Scientist: A phenylalanine on one of the target's strands meets side chains from both helices of our 63-residue minibinder. The target is an L-amino acid ligase C-terminal domain-containing protein from Pseudomonadota.

Target sequence: MSITLEELILRHALNEPVALSASREGAGVMMIPIPRRGIYRGVRNLGSALEVPGITGIRITAQAGQIIAPPPDGASYLGFIFSLCANPAEAEMALRLAHTRLLFDIQPEYKVQESISEH

Starting binder: NGFMNLNNGELSLNGKEMDMSPKELEKIIEEFKKIKKEDPELAEILERFLKALEKKLKEIKSQ

Here is the predicted structure of the unmutated complex.
């Protein structure tokens, strides 16, 4: 395990928020779970989620107006979050943080019973 | 509810509640190929995952 002075300088630079394009093996993807049944209307805070260091992209595959349901009744996922970091643990942490920032607007299919009484 | 990670090119399925059947792998591979075509920015990371996923599928089918 020998390391040159140039490698030490490079490792220091990799601690910067904008990492050098060193070949890292910390690639991750989260299959975004469908949290509840309903009509998918959209997502908020996409910009905030994309700002998480290590996030390389977010692709929502659900379309506005689409009826969604968790497994086993429906499609498996709302979309995907991708990350590329120095190691797998950092890649996973980035995915989890980005996921917590997303707010999904899902409209219930059922009417609210108590508010439907019109007599 | 699942993560996929690559560690030295090797696929790891963390937090999976669902078995990765050949049918499920084929669905994910198809979706990733579509995203790769549409999003050049993601092409490299998707190529890595596609390579690993297709290898996993081949291994399962050869059993």
């Amino acid at each position: 395990m020998s390391i040159t002075l140039e490698e030490l300088i490079l490792r220091h630079a990799l601690n910067e928020p904008v990492a050098l394009s060193a070949s890292r093996e910390g690639a991750g993807v989260m299959m975004i779970p469908i949290p509840r049944r309903g009509i998918y209307r959209g997502v908020r805070n996409l910009g905030s989620a994309l700002e998480v260091p290590g996030i390389t992209g977010i692709r929502i595959t659900a379309q506005a107006g689409q009826i969604i349901a968790p497994p086993p009744d429906g499609a498996s996922y709302l979309g995907f979050i991708f990350s590329l970091c120095a190691n797998p643990a950092e890649a996973e942490m980035a995915l989890r943080l980005a996921h917590t920032r997303l707010l999904f607007d899902i409209q219930p299919e059922y009417k609210v019973q108590e508010s439907i009484s019109e007599h | 509810n699942g993560f996929m990670n690559l560690n030295n090119g090797e696929l790891s399925l963390n937090g999976k509640e669902m078995d990765m059947s050949p049918k499920e792998l084929e669905k994910i591979i198809e979706e990733f190929k579509k995203i790769k075509k549409e999003d050049p920015e993601l092409a490299e990371i998707l190529e890595r995952f596609l390579k690993a996923l297709e290898k996993k599928l081949k291994e399962i089918k050869s059993q």

Colleague: That is the target's F82. The binder's first strand also pairs with the backbone of target A27, V29 and M31. Every structure here, and every gain, loss or tie, is a computed estimate rather than a measurement.

Scientist: The first mutant has binder changes G2L and L42A. G2, in the first strand, hydrogen-bonds to the target's M31 backbone; L42, in the second helix, rests on F82. Does the pair raise, lower or preserve binding?

Colleague: It lowers predicted binding sharply. L2 keeps the backbone bond and adds packing on M31, but A42 has no stable target contact. Uncovering part of F82 may be the cost, though neither change is tested alone.

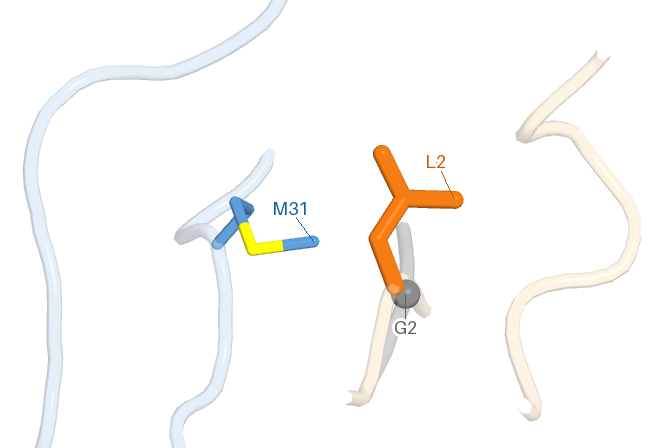
G2L near target M31, with the old side chain gray, the new one orange and target residues blue. Dashes in these pictures mark polar contacts in a single prediction; only those that persist from model to model count as bonds in the text.

Scientist: Back at the start, take M18L and I45R. Loop residue M18 grazes target Y77, and I45, in the second helix, lies against F82. Upgrade or downgrade?

Colleague: A predicted downgrade. L18 loses its light contact, while R45 leaves F82 and hydrogen-bonds to target T56 and the S83 backbone. Those polar bonds may be poor compensation for nonpolar packing on the ring.

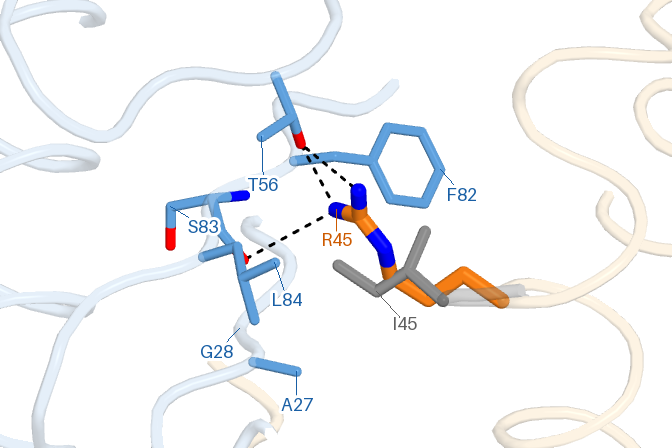
I45R with target residues including T56, F82 and S83.

Scientist: Strand residue L6 meets target A27 through both backbone and side chain, and E31, in the first helix, leans on target F80. Do L6A and E31K reduce affinity?

Colleague: Yes, predicted affinity falls. A6 keeps only the backbone bond, and K31 just brushes Y77 and F80. Looser contact with F80, or the charge reversal, could be responsible.

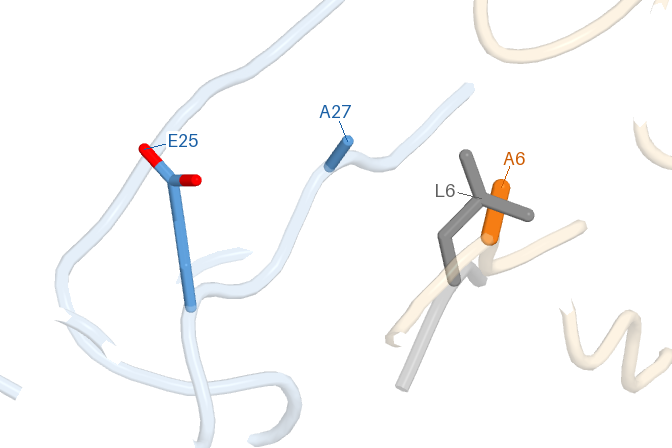
L6A beside target E25 and A27.

Scientist: Now F3L with L6M, that same A27 neighbor. In the first strand, F3 covers target M30 and helix residues E92, L95 and R96. Does this mutant reduce binding?

Colleague: No, predicted binding holds, and the start remains the current lead. L3 keeps the helix contacts but lets go of M30. M6 retains only its backbone bond, suggesting that side-chain packing on A27 is dispensable.

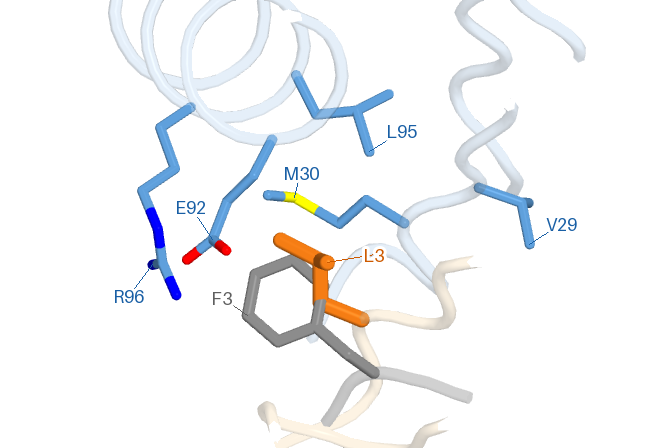
F3L among target V29, M30, E92, L95 and R96.

Scientist: L6E changes A27's partner again, while L46K replaces a second-helix leucine lying on F82. Is the interaction likely to be reinforced?

Colleague: No, it is predicted to be undermined. E6 keeps the backbone bond without the packing, and K46 finds no steady partner. A charged lysine is probably a poor substitute beside an aromatic ring, though E6 may contribute too.

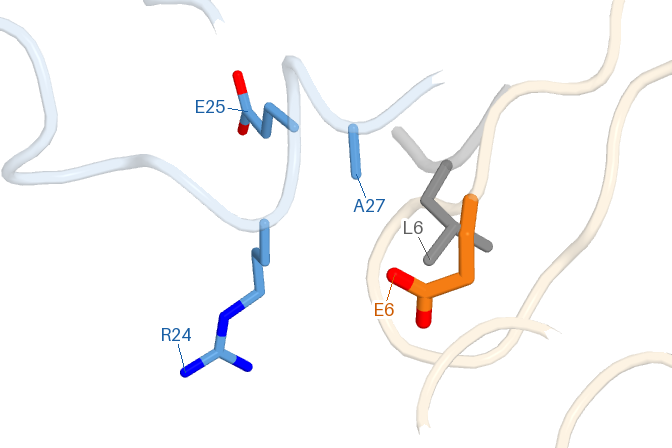
L6E near target R24, E25 and A27.

Scientist: G2V alters the glycine paired with M31, and D39K alters a loop aspartate salt-bridged to target R59. Is binding raised, lowered or preserved?

Colleague: Lowered, in the prediction. V2 keeps the backbone bond and packs on M31, but K39 scarcely reaches R59. Replacing an attractive charge pair with like charges is the likeliest cause, although the valine isn't cleared.

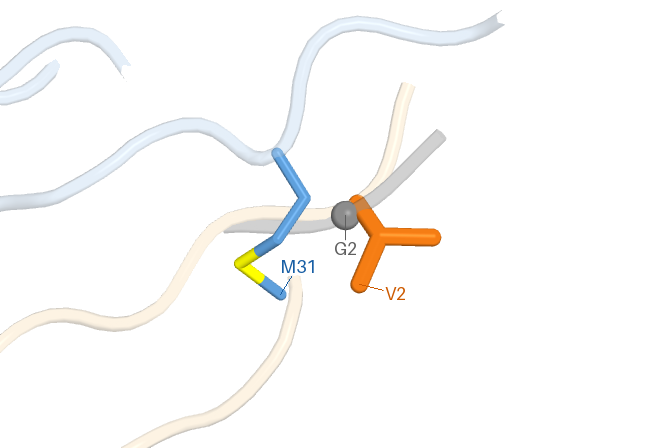
G2V beside target M31.

Scientist: Strand residue M4 bonds to the target's V29 backbone and nestles against V29 and M31, while L46 sits on F82. Is M4V with L46N an upgrade or a downgrade?

Colleague: A large predicted downgrade, and the binder shifts position. V4 keeps V29 but loses M31. N46 still touches F82, while binder I45 comes away from it. A shorter side chain at 4 and a polar one at 46 plausibly weaken the nonpolar seating.

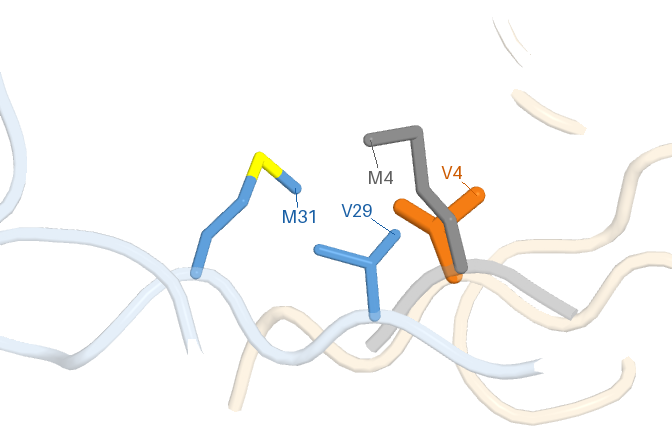
M4V with target V29 and M31, the old binder laid onto the new pose.

Scientist: Loop residue N14 skims target E92, and R48, in the second helix, hydrogen-bonds to the backbone of target R24. Do N14Q and R48Y reduce affinity?

Colleague: Yes, computed affinity drops, so we still keep the start. Q14 skims E92 as before, whereas Y48 packs against R24 without the hydrogen bond. Losing that bond may explain the drop.

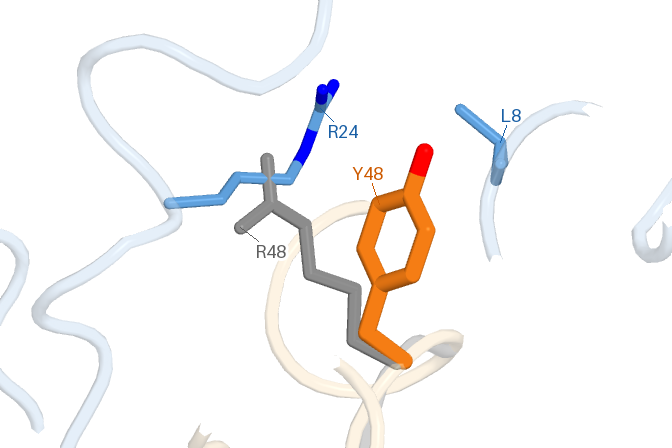
R48Y near target L8 and R24, the old binder laid onto the new pose.

Scientist: N5 and N7, both in the first strand, touch target P88. Do N5F and N7H reduce binding?

Colleague: No, they increase predicted binding, and this mutant becomes the current lead. F5 reaches target G28, P88, A91, E92 and L95, while H7 touches E25 and P88. The phenyl ring probably fills space between the target's strand and helix that asparagine leaves open, but the two changes share the credit.

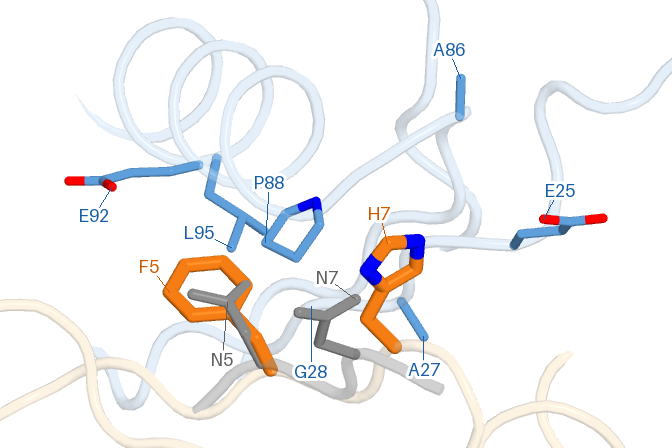
N5F and N7H among target residues including E25, G28, P88, E92 and L95.

Scientist: On that lead, consider E31D and I45M. E31 leans on F80, and I45 here contacts both A27 and F82. Is the interaction likely to be reinforced?

Colleague: Yes, likely reinforced by the prediction, so both changes join the current lead. D31 keeps F80 and hydrogen-bonds to target Y77, as binder K27 now does too. M45 keeps A27 and F82. The shorter acid may be better placed for the tyrosine, and flexible methionine may fit more snugly; their effects aren't separated.

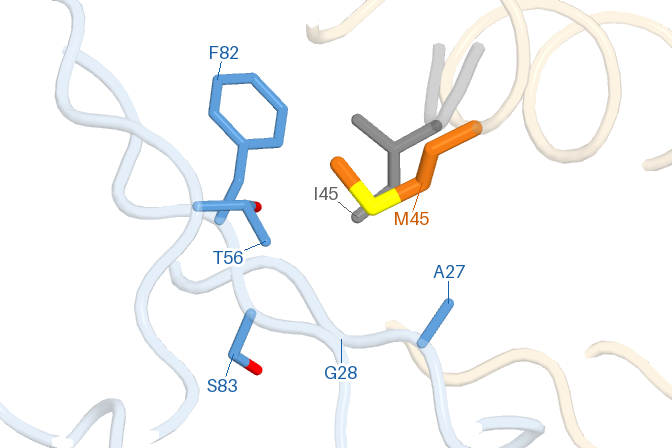
I45M with target residues including A27, T56 and F82.

Scientist: M4L changes the methionine against V29 and M31, and N8K a loop residue grazing target E25. Do they raise, lower or preserve binding?

Colleague: They preserve predicted binding, and the current lead stays. L4 keeps the V29 backbone bond and M31 packing, which may be enough, though side-chain contact with V29 goes. K8 still only grazes E25, so the opposite charges yield no evident benefit.

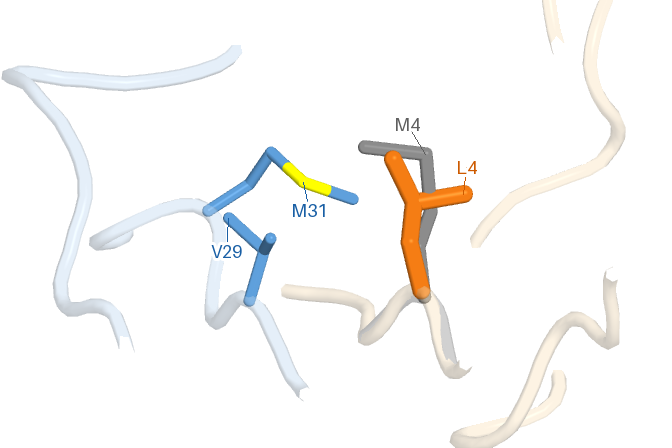
M4L between target V29 and M31.

Scientist: Binder E17, in a loop, has no regular target partner, while E24, in the first helix, hydrogen-bonds to target S76. Is E17N with E24Q an upgrade or a downgrade?

Colleague: Neither; a predicted sideways move, so we leave it. N17 stays clear of the target, and Q24 keeps the S76 bond. An amide can hydrogen-bond with serine too, so the charge seems unnecessary.

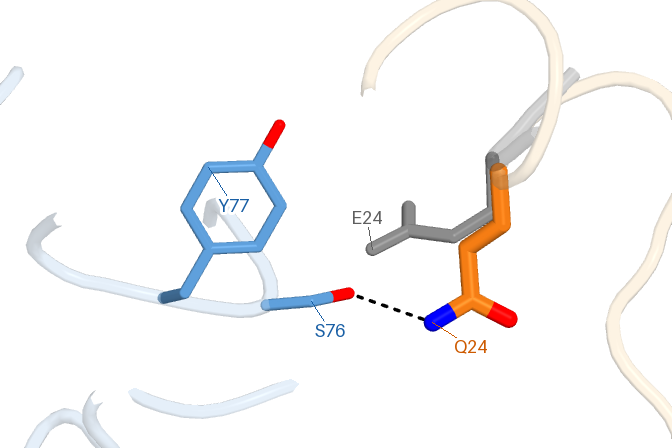
E24Q beside target S76 and Y77.

Scientist: What about E17N with S12T, in the binder's second strand? Neither original residue holds on to the target. Does this reduce affinity?

Colleague: No, predicted affinity stays about where it is, as does the current lead. Neither replacement makes steady contact, which probably explains the indifference.

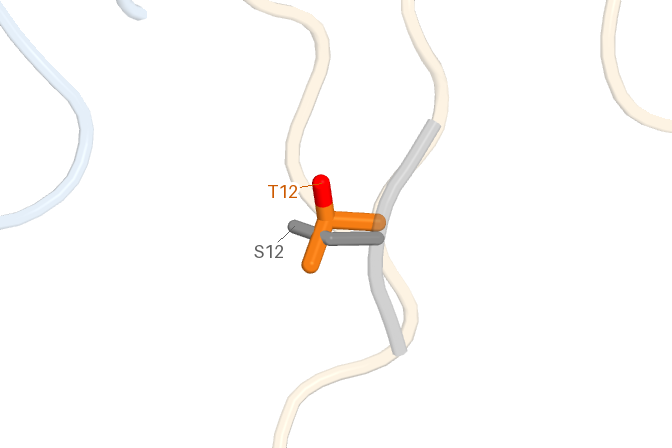
S12T, with no target residue close enough to be drawn.

Scientist: In the current lead, L6 has only its backbone bond to A27, and first-helix K27 bonds to Y77. Do L6V and K27N reduce binding?

Colleague: No, modelled binding holds, without displacing the lead. V6 adds packing on A27, and N27 bonds to Y77 through a backbone hydrogen bond. Binder F5 trades G28 and E92 for G26 and A27, and H7 leaves P88, so gains and losses may cancel.

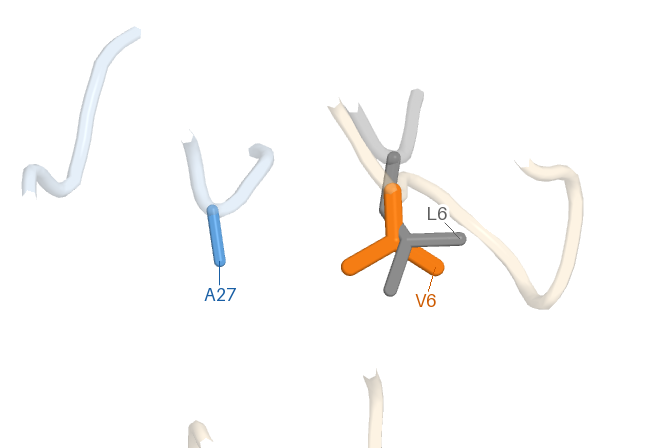
L6V beside target A27.

Scientist: Now combine M4L, against V29 and M31, with E24Q, at the S76 hydrogen bond. Is the interaction likely to be reinforced?

Colleague: No, it is predicted to stay much as it is, and the lead stands. L4 again keeps M31 and the backbone bond. Q24 now only brushes S76, and the K27 bond to Y77 disappears, suggesting that these edge bonds count for little.

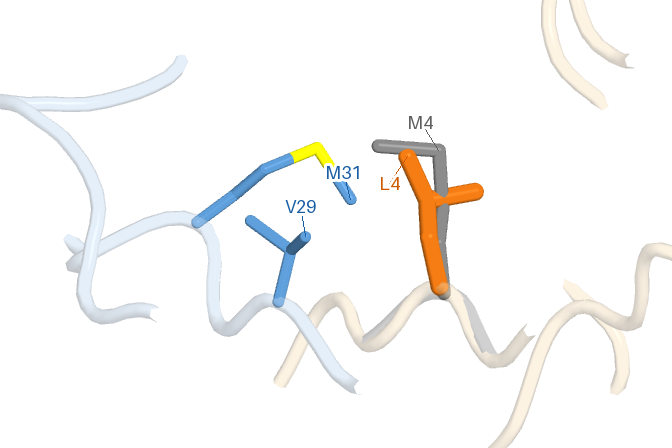
M4L with target V29 and M31.

Scientist: F3Y changes the ring covering M30, E92, L95 and R96, and N8D the residue skimming E25. Is binding raised, lowered or preserved?

Colleague: Preserved, by the computed estimate, so neither is adopted. Y3 keeps the same partners, apparently with room for its hydroxyl. D8 brings a like charge near E25 without an evident penalty, perhaps because this loop is peripheral.

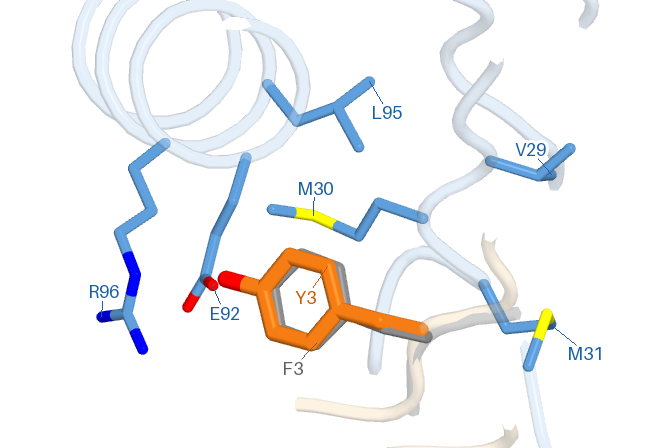
F3Y among target residues including M30, E92, L95 and R96.

Scientist: Which design comes out best overall?

Colleague: The one carrying N5F, N7H, E31D and I45M. It is predicted to bind far better than the start, with a confidently modelled interface.

Final binder: NGFMFLHNGELSLNGKEMDMSPKELEKIIEDFKKIKKEDPELAEMLERFLKALEKKLKEIKSQ

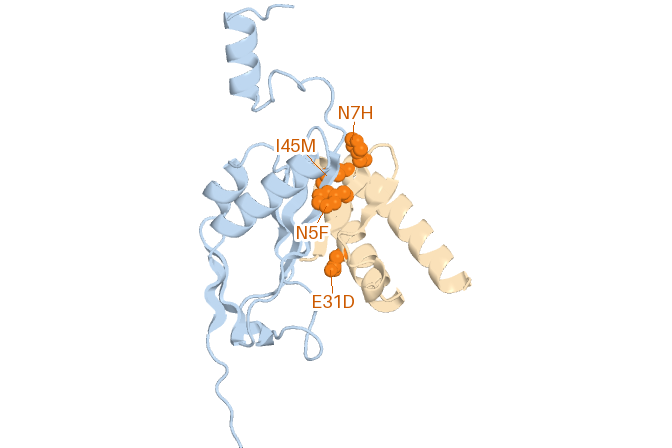
The final complex, with the target pale blue, the binder pale orange and side chains that differ from the start as orange spheres.

Scientist: So what does this target want from a binder?

Colleague: The predictions favor a strand paired with target A27, V29 and M31. Along it, they favor an aromatic or leucine at binder position 3, methionine or leucine at 4, and phenylalanine at 5 with histidine at 7, toward the target's P88 helix. Around target V29, F80 and F82, they favor nonpolar cover, supplied by binder F32, I35, L42, M45, L46 and F49. At the rim, they favor aspartates at 31 and 39, facing Y77 and R59, and keeping arginine at 48. Binder positions 8, 12, 17 and 24 look tolerant.

Since all the changes come in pairs, the warnings are inferences: avoid shrinking L42 or M4, putting charged or polar side chains at 45 or 46 beside F82, or reversing the acidic charges at 31 and 39.